Swap by swap: a nanobody against translationally-controlled tumor protein

The target is the translationally-controlled tumor protein homolog from Labeo rohita.

Target sequence: MIIYKDIITGDEMFSDIYKIKESENGMMIEVEGKMISRAEGEIDDALIGGNASAEVQDEGCESTTVSGVDIVLNHKLQETSYDKKSYTAYIKDYMKAVKAKLQEVAPDRVDPFMANAPAEVKKILGNIKNFQFFTGESMNPDGMIGLLDFREDGVTPYMLFFKDGLEIEKC

Starting nanobody, numbered sequentially along the chain: EVQLVESGGGVVQPGGSLRLSCAASGFTFSDYLMYWYRQAAGIERELIASISSKSHPIYVKSVKGRFTISRDNSENTMYLQMNSLRAEDTGLYYCAKGEPNRPVRRPPPRRPPDYWGQGTLVTVSS

Folding the sequences together gives this model.
């Protein structure tokens, strides 16, 4: 299983269990999810390889059900909010942080990232009211913000992440 | 010895305001992420806001626009300004020491904070 982690914070943002595609210019990763409900504390079988069931013994106790986007629940992403002004301020600092990290670990990505990220930011700002915003489990303000939207059907969720803000970990 | 001391809690009417403080000692305050958590009766502590060593804040959706986190690194103090308080904001408010605010190549697995204050009680009632 491949885990996609925030290169700044190390937060696990998603894995390869979802339908994933890149944007045409390679700047964004689009992760398609689904709306789910599950018992609180239940682990998605896809996260554990799909061949073994988690042994969760919750007999005789009250249980609660949580509902939401599987990506958000599986990776404990934390919802926050942004408007055009606050996102503009955030993204300037985020781009600097990603640039600094790329200079260290992937220098050949620095120029393409800095050349192409502003156009993606402009698209995000133009559509800002349609997104829900999620930070990683740590709620580190310096980390990436995942953007949640829905397909034209109004029920299929997907999330957008900057590709250059992610690193992979093979498990 | 790490110490965190919250103050500023009290009883307020809905729509009112309070300012909480967290005095920190025993570590280099300016190097760390700092958190505010809250705990309503019968519920686990929930993370509501964090602030980086460079004073960049982030909030959970339920408090954004009403609460403002800030820090004064010269005084080793973090603040939470709470405006437009609602009954559901009632609870015990804790400050917590986070992770160092430095990039790491292989960050450890996410863990709850090891160091917490004693908490300060906020009651919002008419």
């Amino acid at each position: 299983m491949i885990i996609y982690k925030d290169i700044i914070t190390g937060d696990e943002m998603f894995s390869d269990i979802y339908k994933i595609k890149e944007s045409e210019n390679g700047m964004m990763i689009e992760v398609e999810g689904k709306m789910i409900s599950r018992a609180e504390g239940e682990i998605d079988d896809a996260l554990i390889g799909g061949n073994a069931s988690a042994e969760v013994q919750d007999e005789g106790c009250e249980s609660t059900t949580v509902s939401g986007v599987d990506i958000v629940l599986n990776h404990k992403l934390q919802e926050t909010s942004y408007d055009k002004k606050s996102y503009t301020a955030y993204i300037k600092d985020y781009m600097k942080a990603v640039k600094a990290k790329l200079q260290e670990v992937a220098p050949d990505r620095v120029d393409p990232f800095m050349a192409n990220a502003p156009a993606e930011v402009k698209k995000i700002l133009g559509n800002i009211k349609n997104f829900q915003f999620f930070t990683g489990e740590s709620m580190n303000p310096d980390g990436m913000i995942g953007l949640l939207d829905f397909r034209e059907d109004g029920v299929t969720p997907y999330m957008l992440f900057f590709k250059d803000g992610l690193e992979i970990e093979k498990c | 010895e790490v110490q965190l001391v919250e103050s500023g809690g009290g009883v307020v009417q809905p729509g009112g305001s309070l300012r909480l403080s967290c005095a920190a000692s025993g570590f280099t305050f300016s190097d760390y992420l700092m958190y505010w958590y809250r705990q309503a009766a019968g519920i686990e502590r929930e993370l509501i806001a964090s602030i980086s060593s460079k004073s960049h804040p982030i909030y959970v959706k339920s408090v954004k626009g009403r609460f403002t986190i800030s820090r004064d690194n010269s005084e080793n103090t973090m603040y939470l300004q709470m405006n437009s308080l609602r009954a559901e904001d009632t609870g015990l408010y804790y400050c917590a020491k986070g992770e160092p605010n430095r990039p790491v190549r292989r960050p450890p697995p996410r863990r709850p904070p090891d160091y917490w204050g004693q908490g300060t009680l906020v009651t919002v009632s008419s």

All structures and outcomes here are computed predictions, not measurements, and real binding may differ.

Trial 1. My guess from the predictions is that I58M with N101K strengthens binding. In the binder's CDR2 loop, M58 lies against the same target residues as the isoleucine: T80, T135, M139 and P141. In CDR3, K101 gives up the asparagine's hydrogen bond to target D142. Binder S52 gains a bond to D142, while binder K61 loses its backbone bond to target E79. Flexible methionine may fit this largely nonpolar patch better, but the effects of the swaps cannot be separated. Both enter the parent sequence, the best design so far.

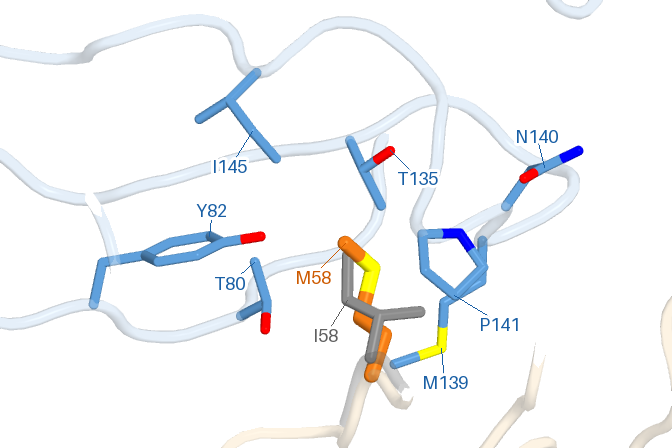
I58M, with the old side chain in gray, the new one in orange, and target T80, Y82, T135, M139, N140, P141 and I145 in blue. Dashes in these pictures mark polar contacts in a single prediction; only those that persist from model to model count as bonds in the text.

Trial 2. Basically, S52T with V104K pushes predicted binding downward. In CDR2, T52 still rests on target P141 but lacks the serine's hydrogen bond to D142, and binder M58 loses touch with target T80. Position 104, in CDR3, makes no lasting contact before or after. Threonine's extra methyl group may fit awkwardly beside P141, though either swap could be responsible. Neither is kept.

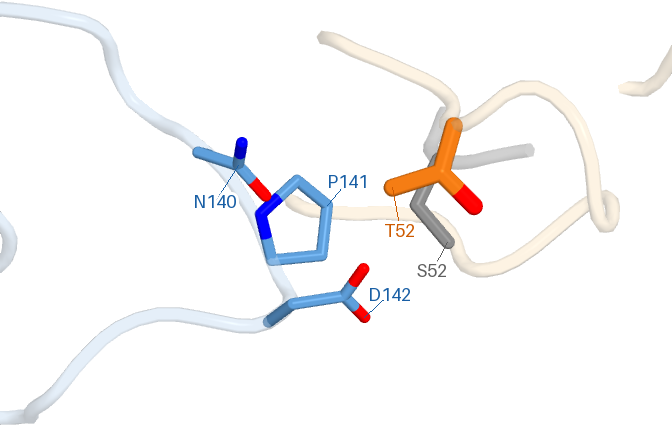
S52T beside target N140, P141 and D142.

Trial 3. When S52T and V104P are introduced into the parent sequence, predicted binding declines. Again T52 keeps target P141 and loses D142, while proline at 104, like valine, finds no stable partner. This time binder M58 loses target T135. Suspicion falls on the shared threonine, although it is not tested alone, and the parent sequence stands.

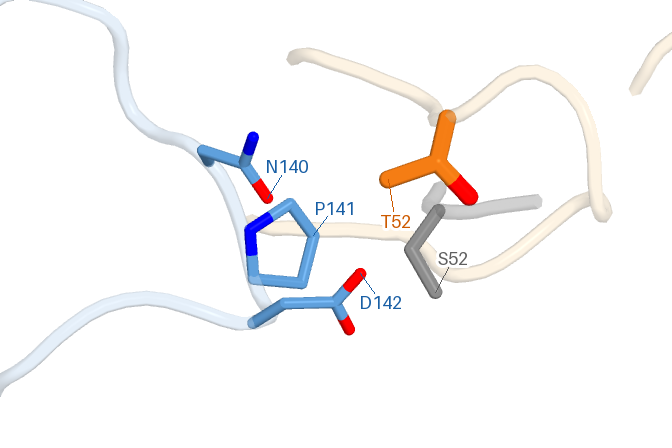
S52T with target residues N140, P141 and D142.

Trial 4. Change: P57A. Predicted effect on the binder's hold on the target: neither tighter nor looser. This CDR2 position only grazes target P141 as either proline or alanine. The binder shifts, and its R106 forms a salt bridge with target E167 while its R110 approaches the like-charged target K76. These effects may offset each other. The swap is set aside.

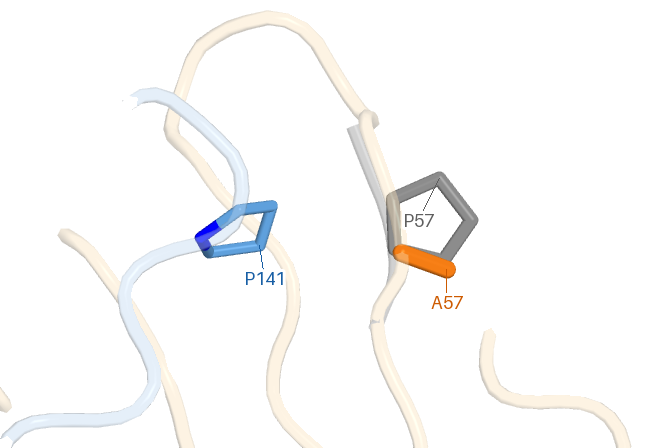
P57A next to target P141.

Trial 5. My guess, going by the model, is that H56K with V104K strengthens binding. In CDR2, H56 hydrogen bonds to target D93 and D142, whereas K56 forms salt bridges with both and leans on P141. A long, positively charged side chain plausibly suits these acidic residues better than a mostly neutral histidine. Binder K61 also regains its backbone bond to target E79, while binder S52 releases D142. K104 has no lasting contact, so the contacts point to K56 without proving it responsible. Both swaps are carried forward.

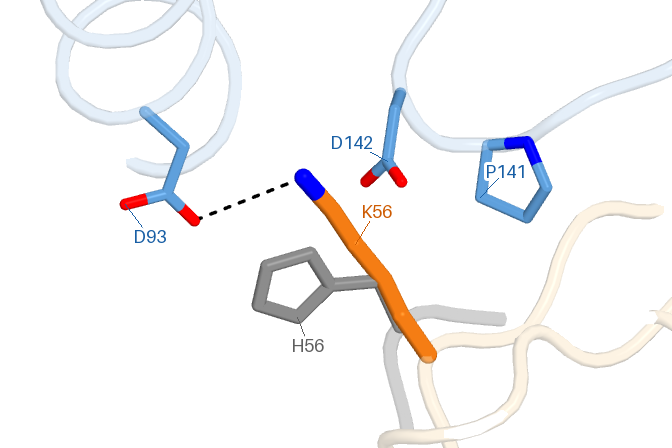
H56K among target D93, P141 and D142.

Trial 6. Basically, P57A in the new parent sequence leaves predicted binding about where it is. Alanine, like proline, only brushes target P141. Its neighbor K56 loses the salt bridge to target D142 but settles against D93, and binder L33 reaches target P141. The trade appears roughly even, and proline stays.

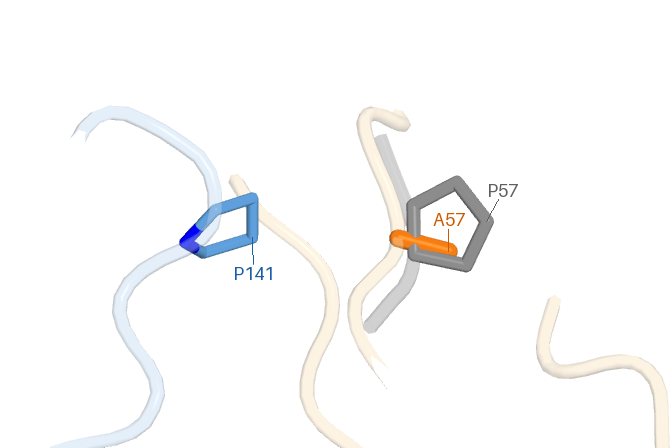
P57A and target residue P141.

Trial 7. When S52T and P112I go into the parent sequence, modelled binding declines. T52 keeps the contact with target P141, and CDR3 position 112 has no steady partner either way. Binder R110 leaves target S138 and nears the positive target K76. Here S52 has no bond to D142 to begin with, so losing that bond cannot explain every setback involving threonine. A poor fit for its branched shape remains possible. Both swaps are dropped.

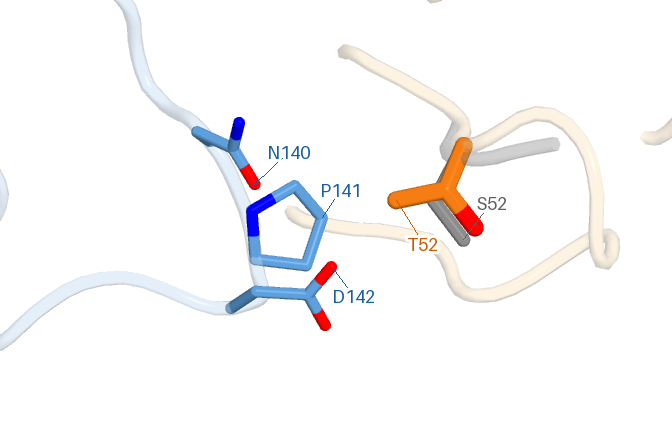
S52T near target N140, P141 and D142.

Trial 8. Change: K104P with P107I, both in CDR3. Expected effect on the binder's hold: about none. P107 rests against target T9 and G10, which isoleucine fails to do, and position 104 remains unengaged. Binder R105 gains a salt bridge to target E167, perhaps making up the loss. The parent sequence is unchanged.

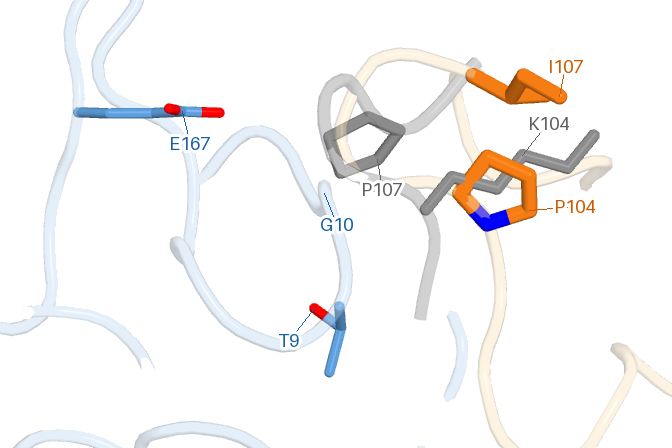
P107I and K104P with target T9, G10 and E167.

Trial 9. My guess from the computed result is that P103E strengthens binding slightly. The CDR3 proline only skims target I8, and the glutamate has no persistent contact, so the contacts do not explain this small gain. E103 joins the parent sequence.

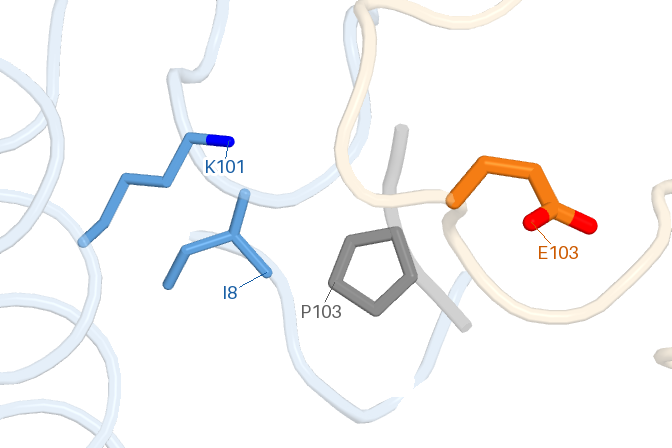
P103E with target I8 and K101.

Trial 10. Basically, P57A now pushes predicted binding downward. Its own faint contact with target P141 is unchanged, but binder Y35, S52 and M58 lose their packing against target S138, P141 and T135, respectively, despite new contacts elsewhere. Since the same swap is neutral in earlier backgrounds, any benefit of proline's rigidity seems to depend on the rest of the sequence. P57 is retained.

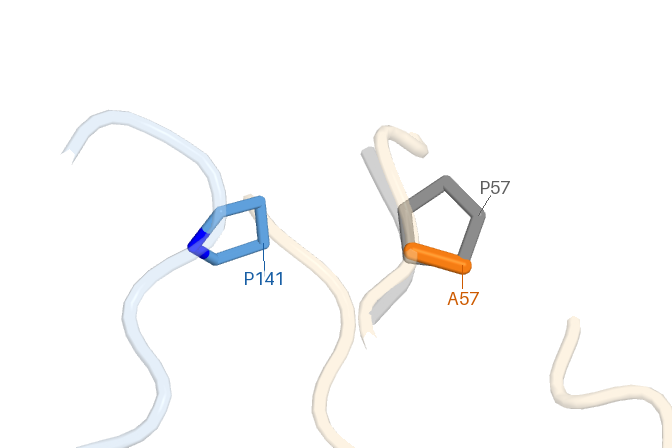
P57A alongside target P141.

Trial 11. When M58L is introduced into the parent sequence, predicted binding holds steady. Leucine covers target T135, M139 and P141 as methionine does and adds T80, while binder Y35 loses its packing against target S138. The patch seems to accept either hydrophobic side chain, and touching more residues need not help. Methionine stays.

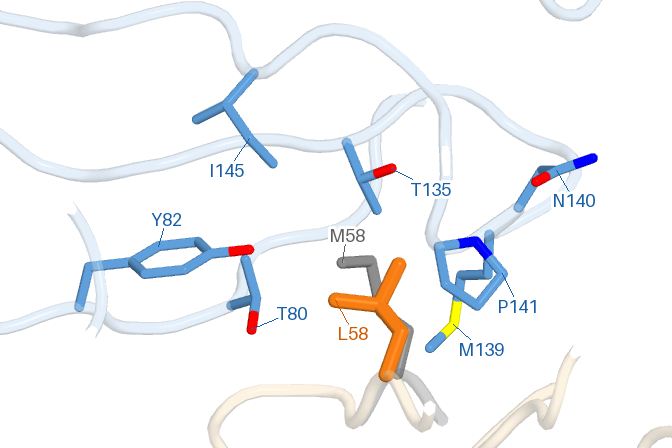
M58L among target T80, Y82, T135, M139, N140, P141 and I145.

Trial 12. Change: R110E with P112I. Predicted effect on the binder's hold: neither tighter nor looser. In CDR3, R110 forms a salt bridge with target D11 and lies against S138. Glutamate, which shares the charge of D11, keeps neither contact, and position 112 stays unengaged. Binder K56 also loses its bridge to target D142. New contacts between binder R102 and target T9 may compensate. Neither swap is adopted.

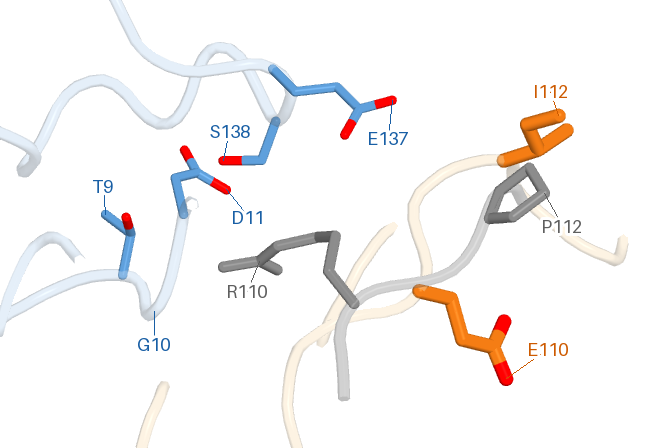
R110E and P112I with target T9, G10, D11, E137 and S138.

Trial 13. My guess from the model is that M58L with R102N leaves binding essentially unchanged. Leucine again adds target T80. In CDR3, asparagine loses the arginine's hydrogen bonds to the backbone of target I7 and I8, but also removes a positive charge from beside target K101. Lost bonds and relieved repulsion may cancel. The parent sequence stands.

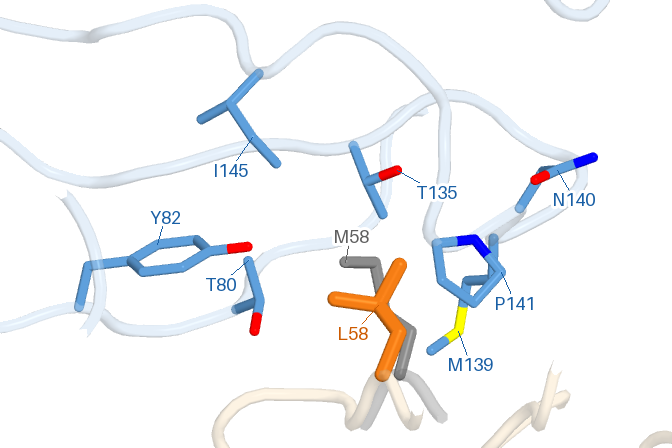
M58L with target T80, Y82, T135, M139, N140, P141 and I145.

Trial 14. Basically, K104H pushes computed binding downward. Binder K104 only grazes target E104, whereas H104 makes a backbone hydrogen bond to target K101. Elsewhere, binder K56 loses its salt bridge to target D142, and binder Y35 and S52 lose their packing against target S138 and P141. The cost may therefore be indirect, though similar losses occur in neutral trials. Lysine is kept.

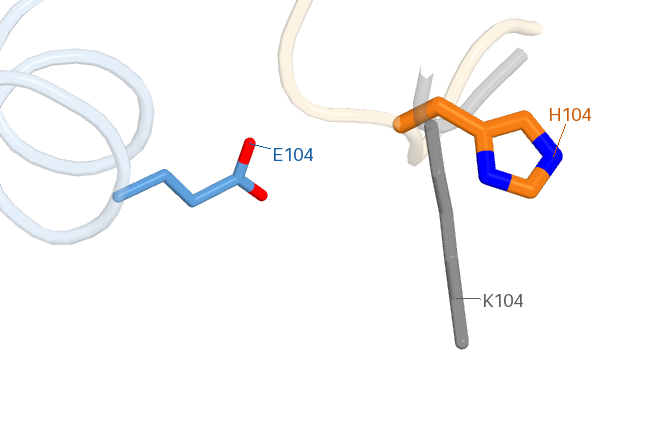
K104H beside target E104.

Trial 15. When R110T is introduced into the parent sequence, predicted binding declines slightly. Threonine replaces the salt bridge to target D11 with a hydrogen bond and touches target E137 instead of S138. Lost charge pairing is an incomplete explanation, because the design with E110 also lacks that bridge and holds level. The swap is not kept.

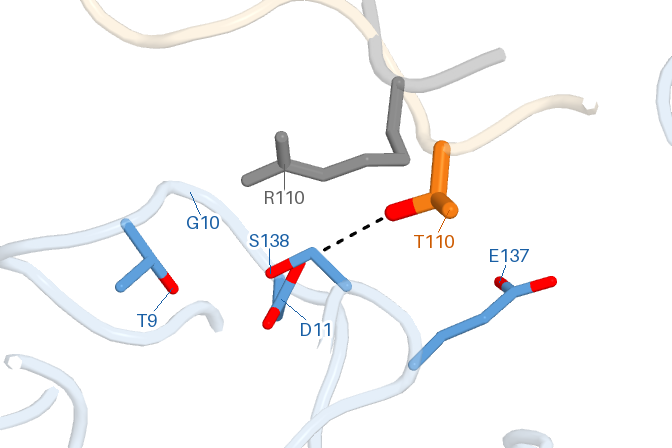
R110T with target T9, G10, D11, E137 and S138.

The best design overall comes from trial 9. It carries H56K, I58M, N101K, P103E and V104K and is predicted to bind far better than the start, with moderate confidence in the modelled interface.

Final sequence: EVQLVESGGGVVQPGGSLRLSCAASGFTFSDYLMYWYRQAAGIERELIASISSKSKPMYVKSVKGRFTISRDNSENTMYLQMNSLRAEDTGLYYCAKGEPKREKRRPPPRRPPDYWGQGTLVTVSS

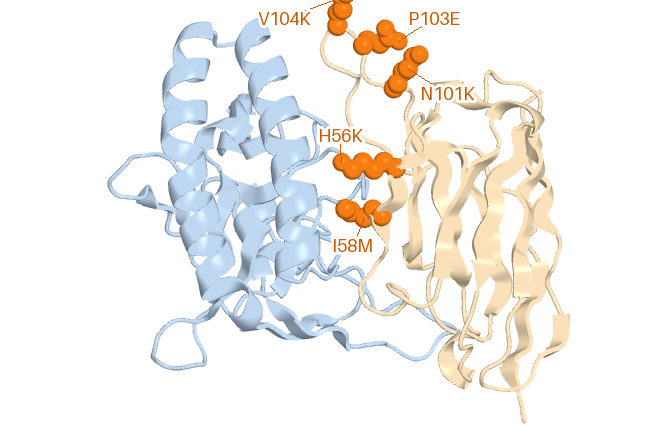
The whole final complex, with the target in pale blue, the binder in pale orange and the side chains that differ from the start as orange spheres.

The predictions favor a binder that grips target S138 through D142, mainly with CDR2 and nearby residues. They favor lysine at binder position 56, facing target D93 and D142, and a hydrophobic methionine or leucine at 58, over target T135, M139 and P141. Around these, binder L33, L47 and V60 supply nonpolar packing, Y35, S50 and K64 bond to the target's backbone, and K61 pairs with target E79, although no trial tests these positions.

In CDR3, arginines at 102 and 110 reach target I7, I8 and D11, but each can be replaced in a paired swap at no clear predicted cost, and glutamate is slightly preferred to proline at 103. The predictions favor keeping the small serine at binder position 52, since every design with threonine there fares worse. They also favor avoiding histidine at 104 and, more mildly, threonine at 110, and keeping proline at 57, where alanine is at best neutral.